The target is the Rho termination factor-like N-terminal domain-containing protein from Heyndrickxia oleronia.

Target sequence: MTQFKVTFNRNVKFGKNPYRKGDTVIIHEEQLNVLKDSKVITSNIEELLETPTEQKEIEEMTVPELKEYASEHNVDLTGITKKEDIQEAIQSYLEEINDENH

Starting binder sequence: SNNAVNEPWTVEEAEEFYDYLIDLYDFLKKHDKKKAKKAKKLIDKLDKLIIKLKKDPNDPKIQQEIMDVIMGMMDLGDEVEAIKKKLKKLQ

The predicted pose of the binder on its target:
């Protein structure tokens, strides 16, 4: 699945999440078209290659990093703003993936 | 799965932001009084905006003011996380 790193050109609510002008997110191609059509991202669109990347532990991530991780993995953060709650949502996703591999 | 852009903030979402601002304020009172004052101003403004939002959920002026509070909240969230990182390095 091809992913893109994009930068917002204004303050925006995308899905249920707030983003500031200059914030970045990792999205899929389908989301890219929505954001381009809404004219809320800059022209600096980075296509992400399938390469291994170092991952911080979720406990060490900042809220922006946690939101970027959630965006990359399609974790729904609807109405979730506290760091601890974002961490729990991501942890639940990780547990769900392990169950699906049975 | 929700790809909507700029759907209106709900009362529930605004109330969750209010709770988060309280947490930021409680932390900042102990670590940075100037930033705590900024958090308190956002709390007071959001409290009034939630009352207005309950009466008129789709008013664009109310929605823009809520967005402005949320952006300020996110800036304070980053500052709190920076303070927490410095404190963790001192352990």
């Amino acid at each position: 699945m091809t992913q893109f790193k994009v930068t917002f050109n204004r303050n925006v609510k995308f899905g249920k999440n707030p983003y500031r002008k200059g914030d970045t997110v990792i999205i899929h191609e389908e989301q890219l078209n929505v954001l381009k059509d809404s004219k809320v991202i800059t022209s600096n669109i980075e296509e992400l290659l399938e390469t291994p990347t170092e991952q911080k532990e979720i406990e060490e991530m900042t809220v922006p990093e946690l939101k970027e991780y959630a965006s990359e993995h399609n974790v729904d953060l609807t109405g979730i703003t506290k760091k601890e709650d974002i961490q729990e949502a991501i942890q639940s996703y990780l547990e769900e993936i392990n169950d699906e591999n049975h | 799965s929700n790809n909507a852009v700029n759907e209106p903030w709900t009362v529930e979402e605004a109330e969750e932001f209010y709770d988060y601002l309280i947490d930021l304020y409680d932390f900042l009172k102990k670590h940075d009084k100037k930033k705590a004052k900024k958090a308190k101003k956002l709390i007071d403004k959001l409290d009034k905006l939630i009352i207005k939002l309950k009466k008129d959920p789709n008013d664009p002026k109310i929605q823009q003011e809520i967005m402005d509070v949320i952006m300020g909240m996110m800036d304070l969230g980053d500052e709190v996380e920076a303070i927490k990182k410095k404190l963790k390095k001192l352990q």

All structures and binding effects described here are computed, not measured.

## Variant 1

Q: What do F17A, D78W and E81D do to the starting binder, our first reference?

A: Predicted affinity falls sharply. In helix 1, A17 loses the phenyl ring's contact with target P18. In helix 3, W78 cannot replace aspartate's salt bridge to target R20. Position 81 has no steady partner either way. The reference stays.

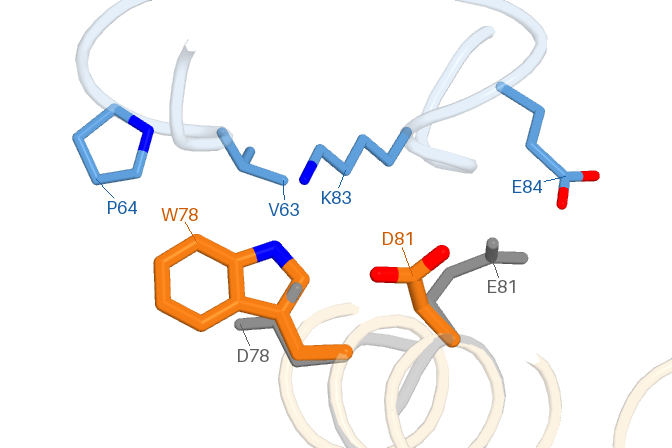
D78W and E81D near target K83 and E84, with the old binder overlaid on the new pose (old side chains gray, new orange, target blue). The close-ups each come from a single predicted structure, whose polar contacts are dashed; only those that persist from model to model count as bonds in the text.

## Variant 2

Q: What about F17Y, Y20N and I70L?

A: The set is predicted to be beneficial and becomes the reference. Y17 still rests on target P18 but adds hydrogen bonds to target N17 and the K16 backbone, plausibly through its hydroxyl. L70 keeps isoleucine's P18 contact, and neither residue at position 20 engages the target steadily.

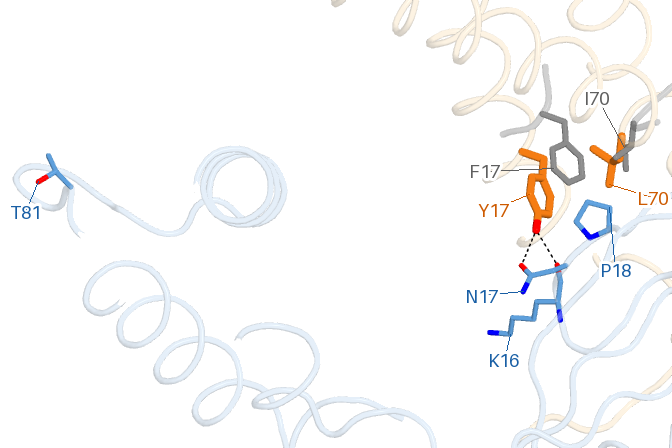
F17Y and I70L beside target K16, N17 and P18.

## Variant 3

Q: How do N3K, M74G and D75T fare?

A: They are computed to be unfavorable and are dropped. K3, in the N-terminal loop, settles against target F14 and G15. However, G74 has no side chain to cover target P18 and R20, and uncharged T75 gives up a salt bridge to R20.

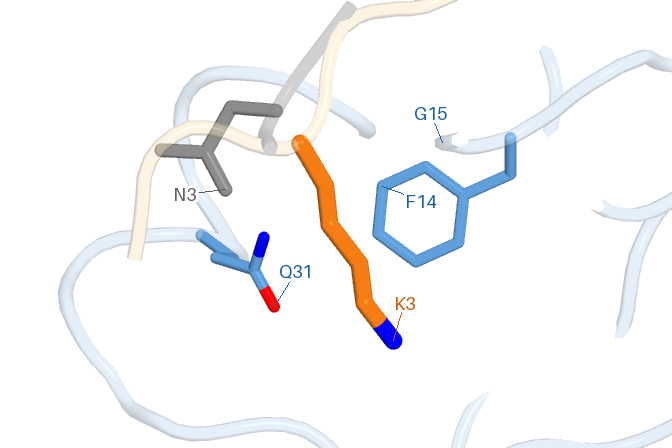
N3K near target F14, G15 and Q31, with the old binder overlaid.

## Variant 4

Q: What follows from E16K, G77A and E81D?

A: Predicted affinity rises, making this the reference. None of these positions had a steady partner. Now K16, with its charge reversed, pairs with target D76 and touches T78, while A77 grazes target T81 and D81 hydrogen-bonds to the target's K83 backbone. Binder Y17 also reaches target T78 and G79, so the benefit may come from engaging this second patch.

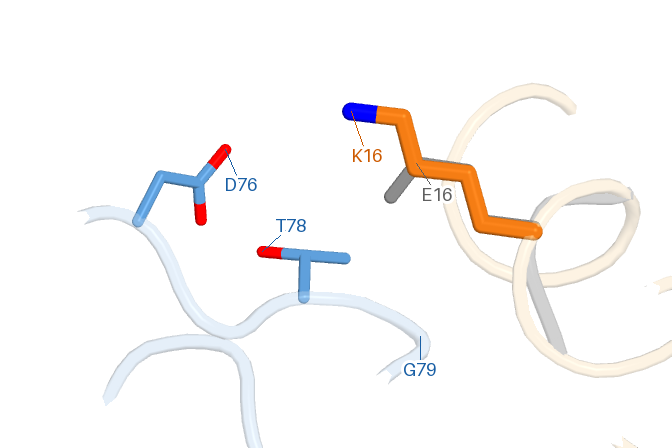
E16K near target D76, T78 and G79, with the old binder overlaid.

## Variant 5

Q: What happens with N20D, K55N and K84L?

A: The combination is predicted to be harmful and is set aside. Binder N20, which now hydrogen-bonds to target T81, becomes an aspartate paired with target K67 instead. L84 trades a salt bridge with target E84 for contact with P64, and binder K16 loses its partners. Position 55 remains outside the interface.

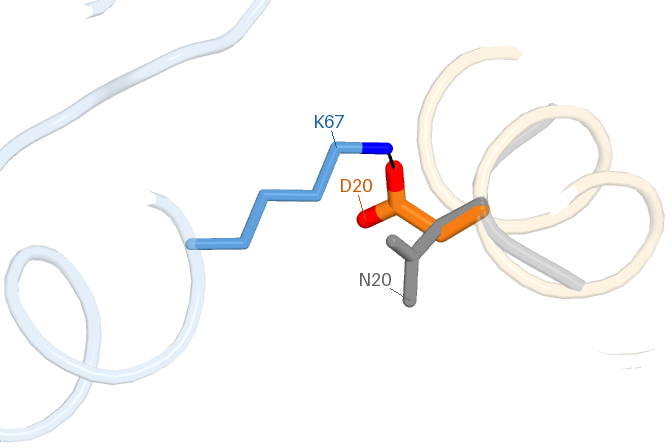
N20D and target K67, with the old binder overlaid.

## Variant 6

Q: What is the effect of V5F, E13M and D78E?

A: It is predicted to be strongly deleterious, so the reference stands. F5 extends valine's contact with target S38 to L35 and V40, but neighboring binder N6 loses a backbone hydrogen bond to target K13. M13 forfeits the salt bridge to that same lysine, whereas E78 retains its pairing with target R20. Extra packing may not repay the polar losses.

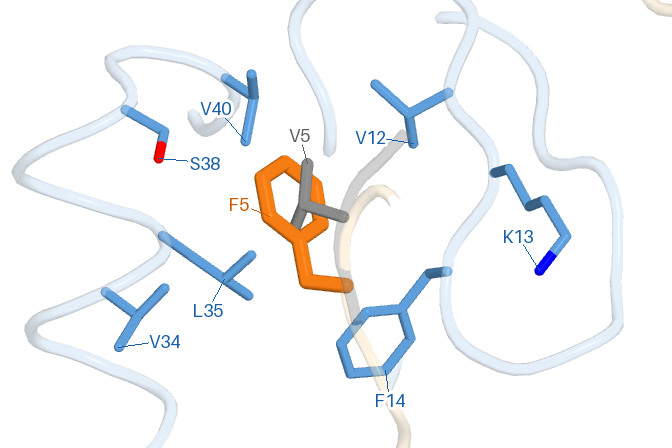
V5F among target F14, L35, S38 and V40.

## Variant 7

Q: Where do N6G, K16D and Y17F lead?

A: Predicted affinity falls, and none is kept. D16 loses target D76, which its charge would repel, along with T78. F17 retains only target P18, shedding tyrosine's hydrogen bonds. G6 preserves just one of two hydrogen bonds to target K13.

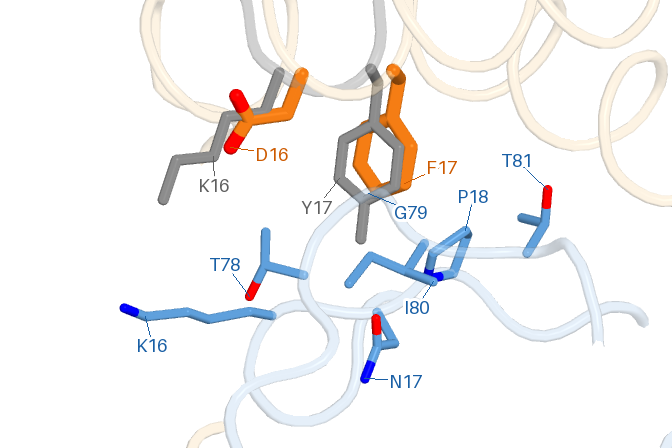
Y17F and K16D near target P18, T78 and G79.

## Variant 8

Q: And E7G, Y17F and D81E together?

A: They are computed to be highly unfavorable, leaving the reference in place. F17 again touches only target P18, and the longer E81 loses aspartate's hydrogen bond to the target's K83 backbone. Position 7 only brushes target K13 before and after.

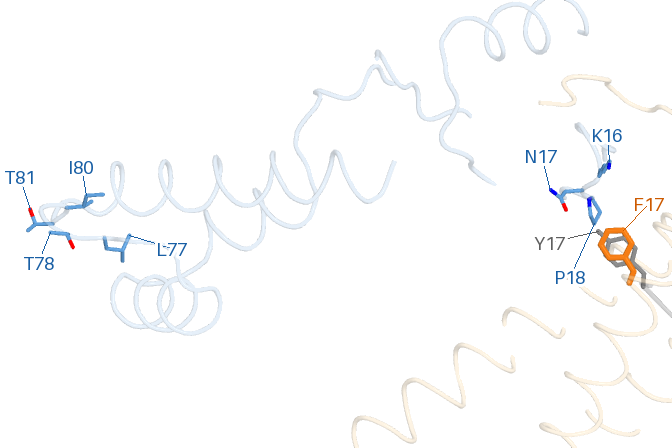
Y17F beside target P18, T78 and T81.

## Variant 9

Q: How does the binder respond to K16R, D23N and M71R?

A: Predicted affinity falls steeply, and the variant is discarded. Methionine 71 lies across target N11, P18, Y19 and R20; arginine touches only the like-charged R20. N23 loses a salt bridge to target K82. R16, though still positive, leaves target D76 and T78 for the target's K16 backbone.

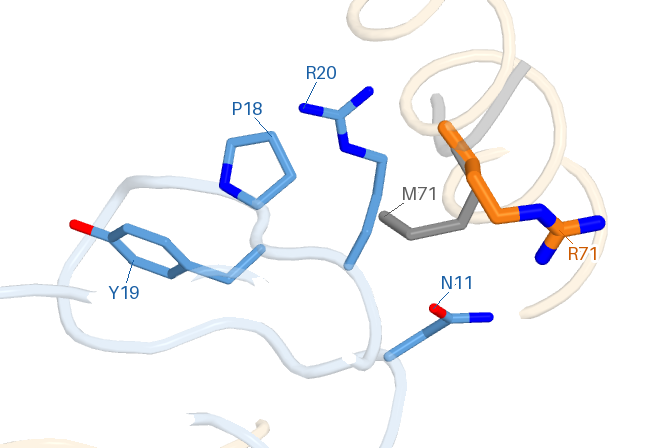
M71R facing target N11, P18, Y19 and R20.

## Variant 10

Q: What comes of N2I, D23P and M67L?

A: The trio is predicted to be deleterious and is not retained. P23 removes the salt bridge to target K82 and may distort helix 1, where N20 loses target T81. I2 moves from target G15 to E30 and Q31, while L67 keeps target V12 but exchanges K13 for N11.

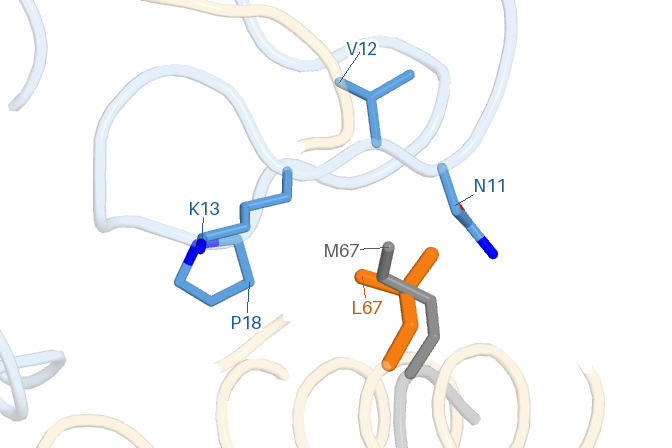
M67L near target N11, V12 and K13.

## Variant 11

Q: Do K35L, A77G and A82K matter?

A: Together they are computed to be unfavorable, so the reference holds. Positions 35 and 82 have no steady target contacts, and G77 loses only a glancing one with target T81. Binder K16 also parts from target D76. These contacts explain little, though glycine may loosen helix 3.

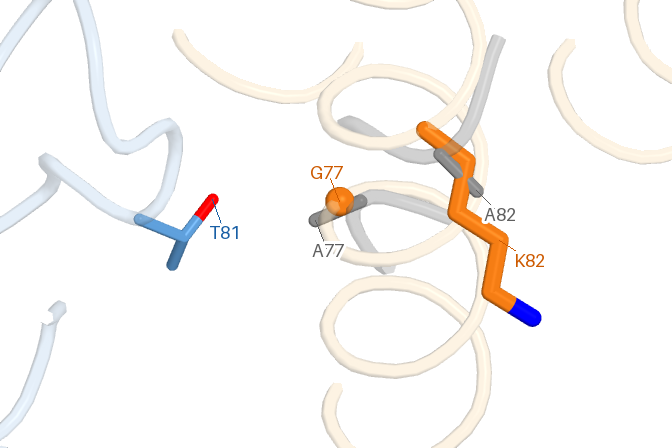
A77G and A82K, shown with target T81.

## Variant 12

Q: What do L46M, M73D and M74L bring?

A: They are predicted to be helpful and form the new reference. D73 hydrogen-bonds to target T81, which methionine only leaned against. L74 adds target Y19 to contacts with P18, R20 and T81, though a backbone hydrogen bond to R20 disappears. M46 makes no steady contact. Binder K16 loses its salt bridge to target D76, suggesting that pair is dispensable.

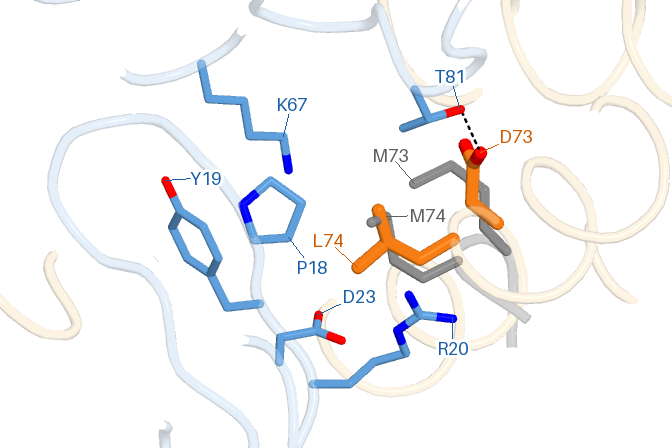
M74L and M73D beside target P18, Y19, R20 and T81.

## Variant 13

Q: How do N6D, E7Q and Y17F compare?

A: Predicted affinity drops greatly, so they are left out. D6 and Q7 preserve the hydrogen bonds to target K13, and D6 adds a salt bridge to target R10. F17 loses target T78 and the hydrogen bond to the G79 backbone. The missing hydroxyl is the likeliest cause, although Y17F is never tested alone.

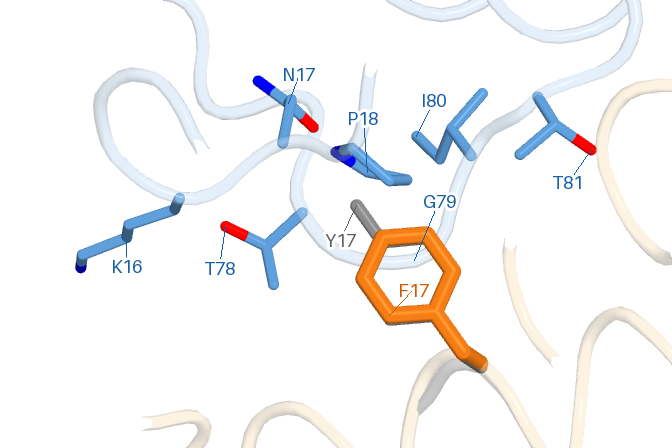
Y17F near target P18, T78, G79 and T81.

## Variant 14

Q: What results from D73T, V80W and D81Q, all in helix 3?

A: They are predicted to be very harmful, and the reference is unchanged. T73 and Q81 lose their hydrogen bonds to target T81 and the K83 backbone, respectively. The bulky W80 reaches target E84 as well as K82, but binder D23 loses its salt bridge to K82.

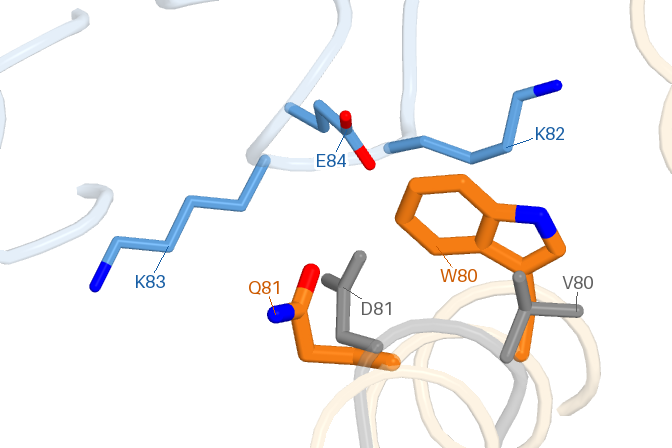
D81Q and V80W beside target K82, K83 and E84.

## Variant 15

Q: What about N20H, M67L and D73N?

A: This set is computed to be strongly unfavorable and is not adopted. H20 adds contacts with target I80, K82 and D85, N73 still hydrogen-bonds to target T81, and L67 again swaps target K13 for N11. Binder D23 loses target K82, but the contacts do not readily explain so large a decline.

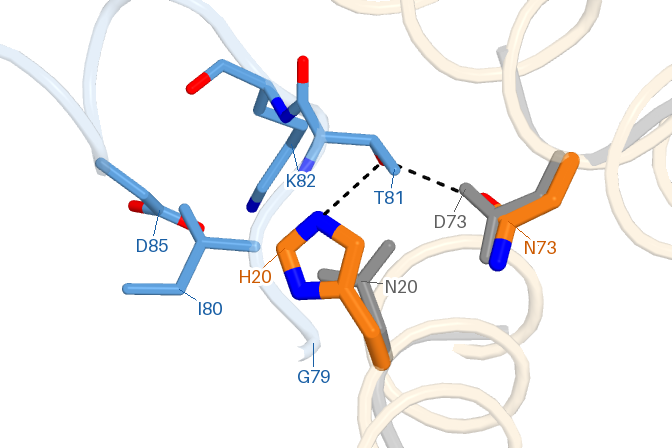
N20H and D73N around target G79, T81, K82 and D85.

## Variant 16

Q: What happens with K16S, L74M and D81S?

A: Predicted affinity falls, and the reference remains. S16 still touches target T78. M74 regains the backbone hydrogen bond to target R20 but loses T81. S81 leaves target K82 and K83 to hydrogen-bond with E84, and the salt bridges from binder D23 and K84 disappear.

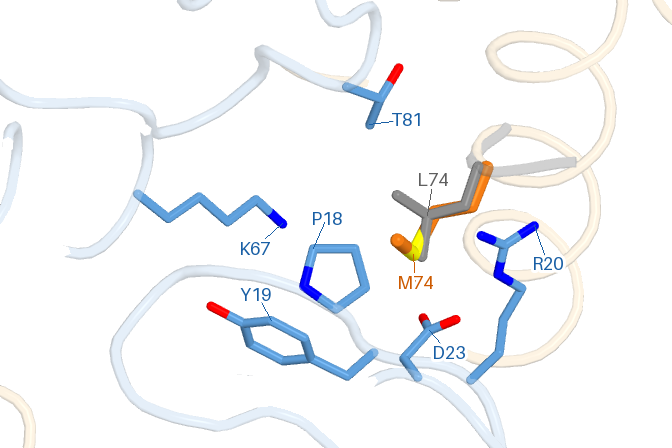
L74M near target P18, Y19, R20 and T81.

## What the target wants

Variant 12 is the best design, with a confidently modelled interface and predicted binding far better than the start. It carries E16K, F17Y, Y20N, L46M, I70L, M73D, M74L, G77A and E81D.

Final sequence: SNNAVNEPWTVEEAEKYYDNLIDLYDFLKKHDKKKAKKAKKLIDKMDKLIIKLKKDPNDPKIQQEIMDVLMGDLDLADEVDAIKKKLKKLQ

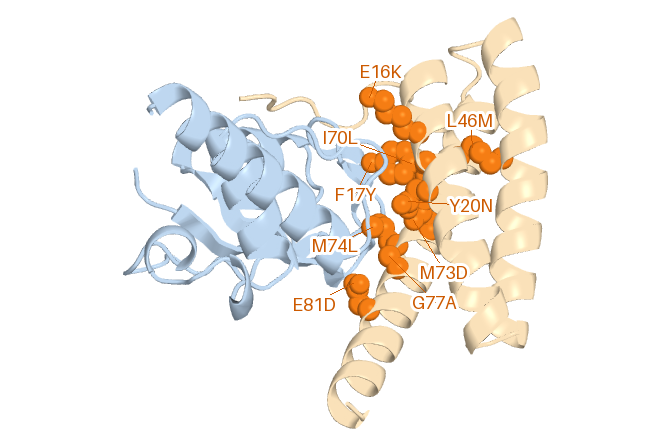
The final complex, with the target pale blue, the binder pale orange and changed side chains as orange spheres.

The predictions favor a binder that spans two target patches, though grouped changes leave individual contributions uncertain. At the first, the binder's N-terminal loop hydrogen-bonds to target K13 and G15. Nonpolar L70, M71 and L74 cover target P18 to R20, while acidic E13 pairs with target K13, and D75 and D78 with target R20.

Binder Y17 links target P18 to the second patch, T78 to E84, with its ring and hydroxyl. There the predictions favor short polar side chains: N20 and D73 for target T81, D23 for K82, and D81 for the K83 backbone. Binder K16, A77 and K84 complete this edge.

They disfavor sets that remove the Y17 hydroxyl, neutralize the acids, put arginine at 71, or introduce glycine or proline into the contacting helices. Larger side chains at 5, 20 and 80 add contacts, but their variants are all predicted to bind much less well.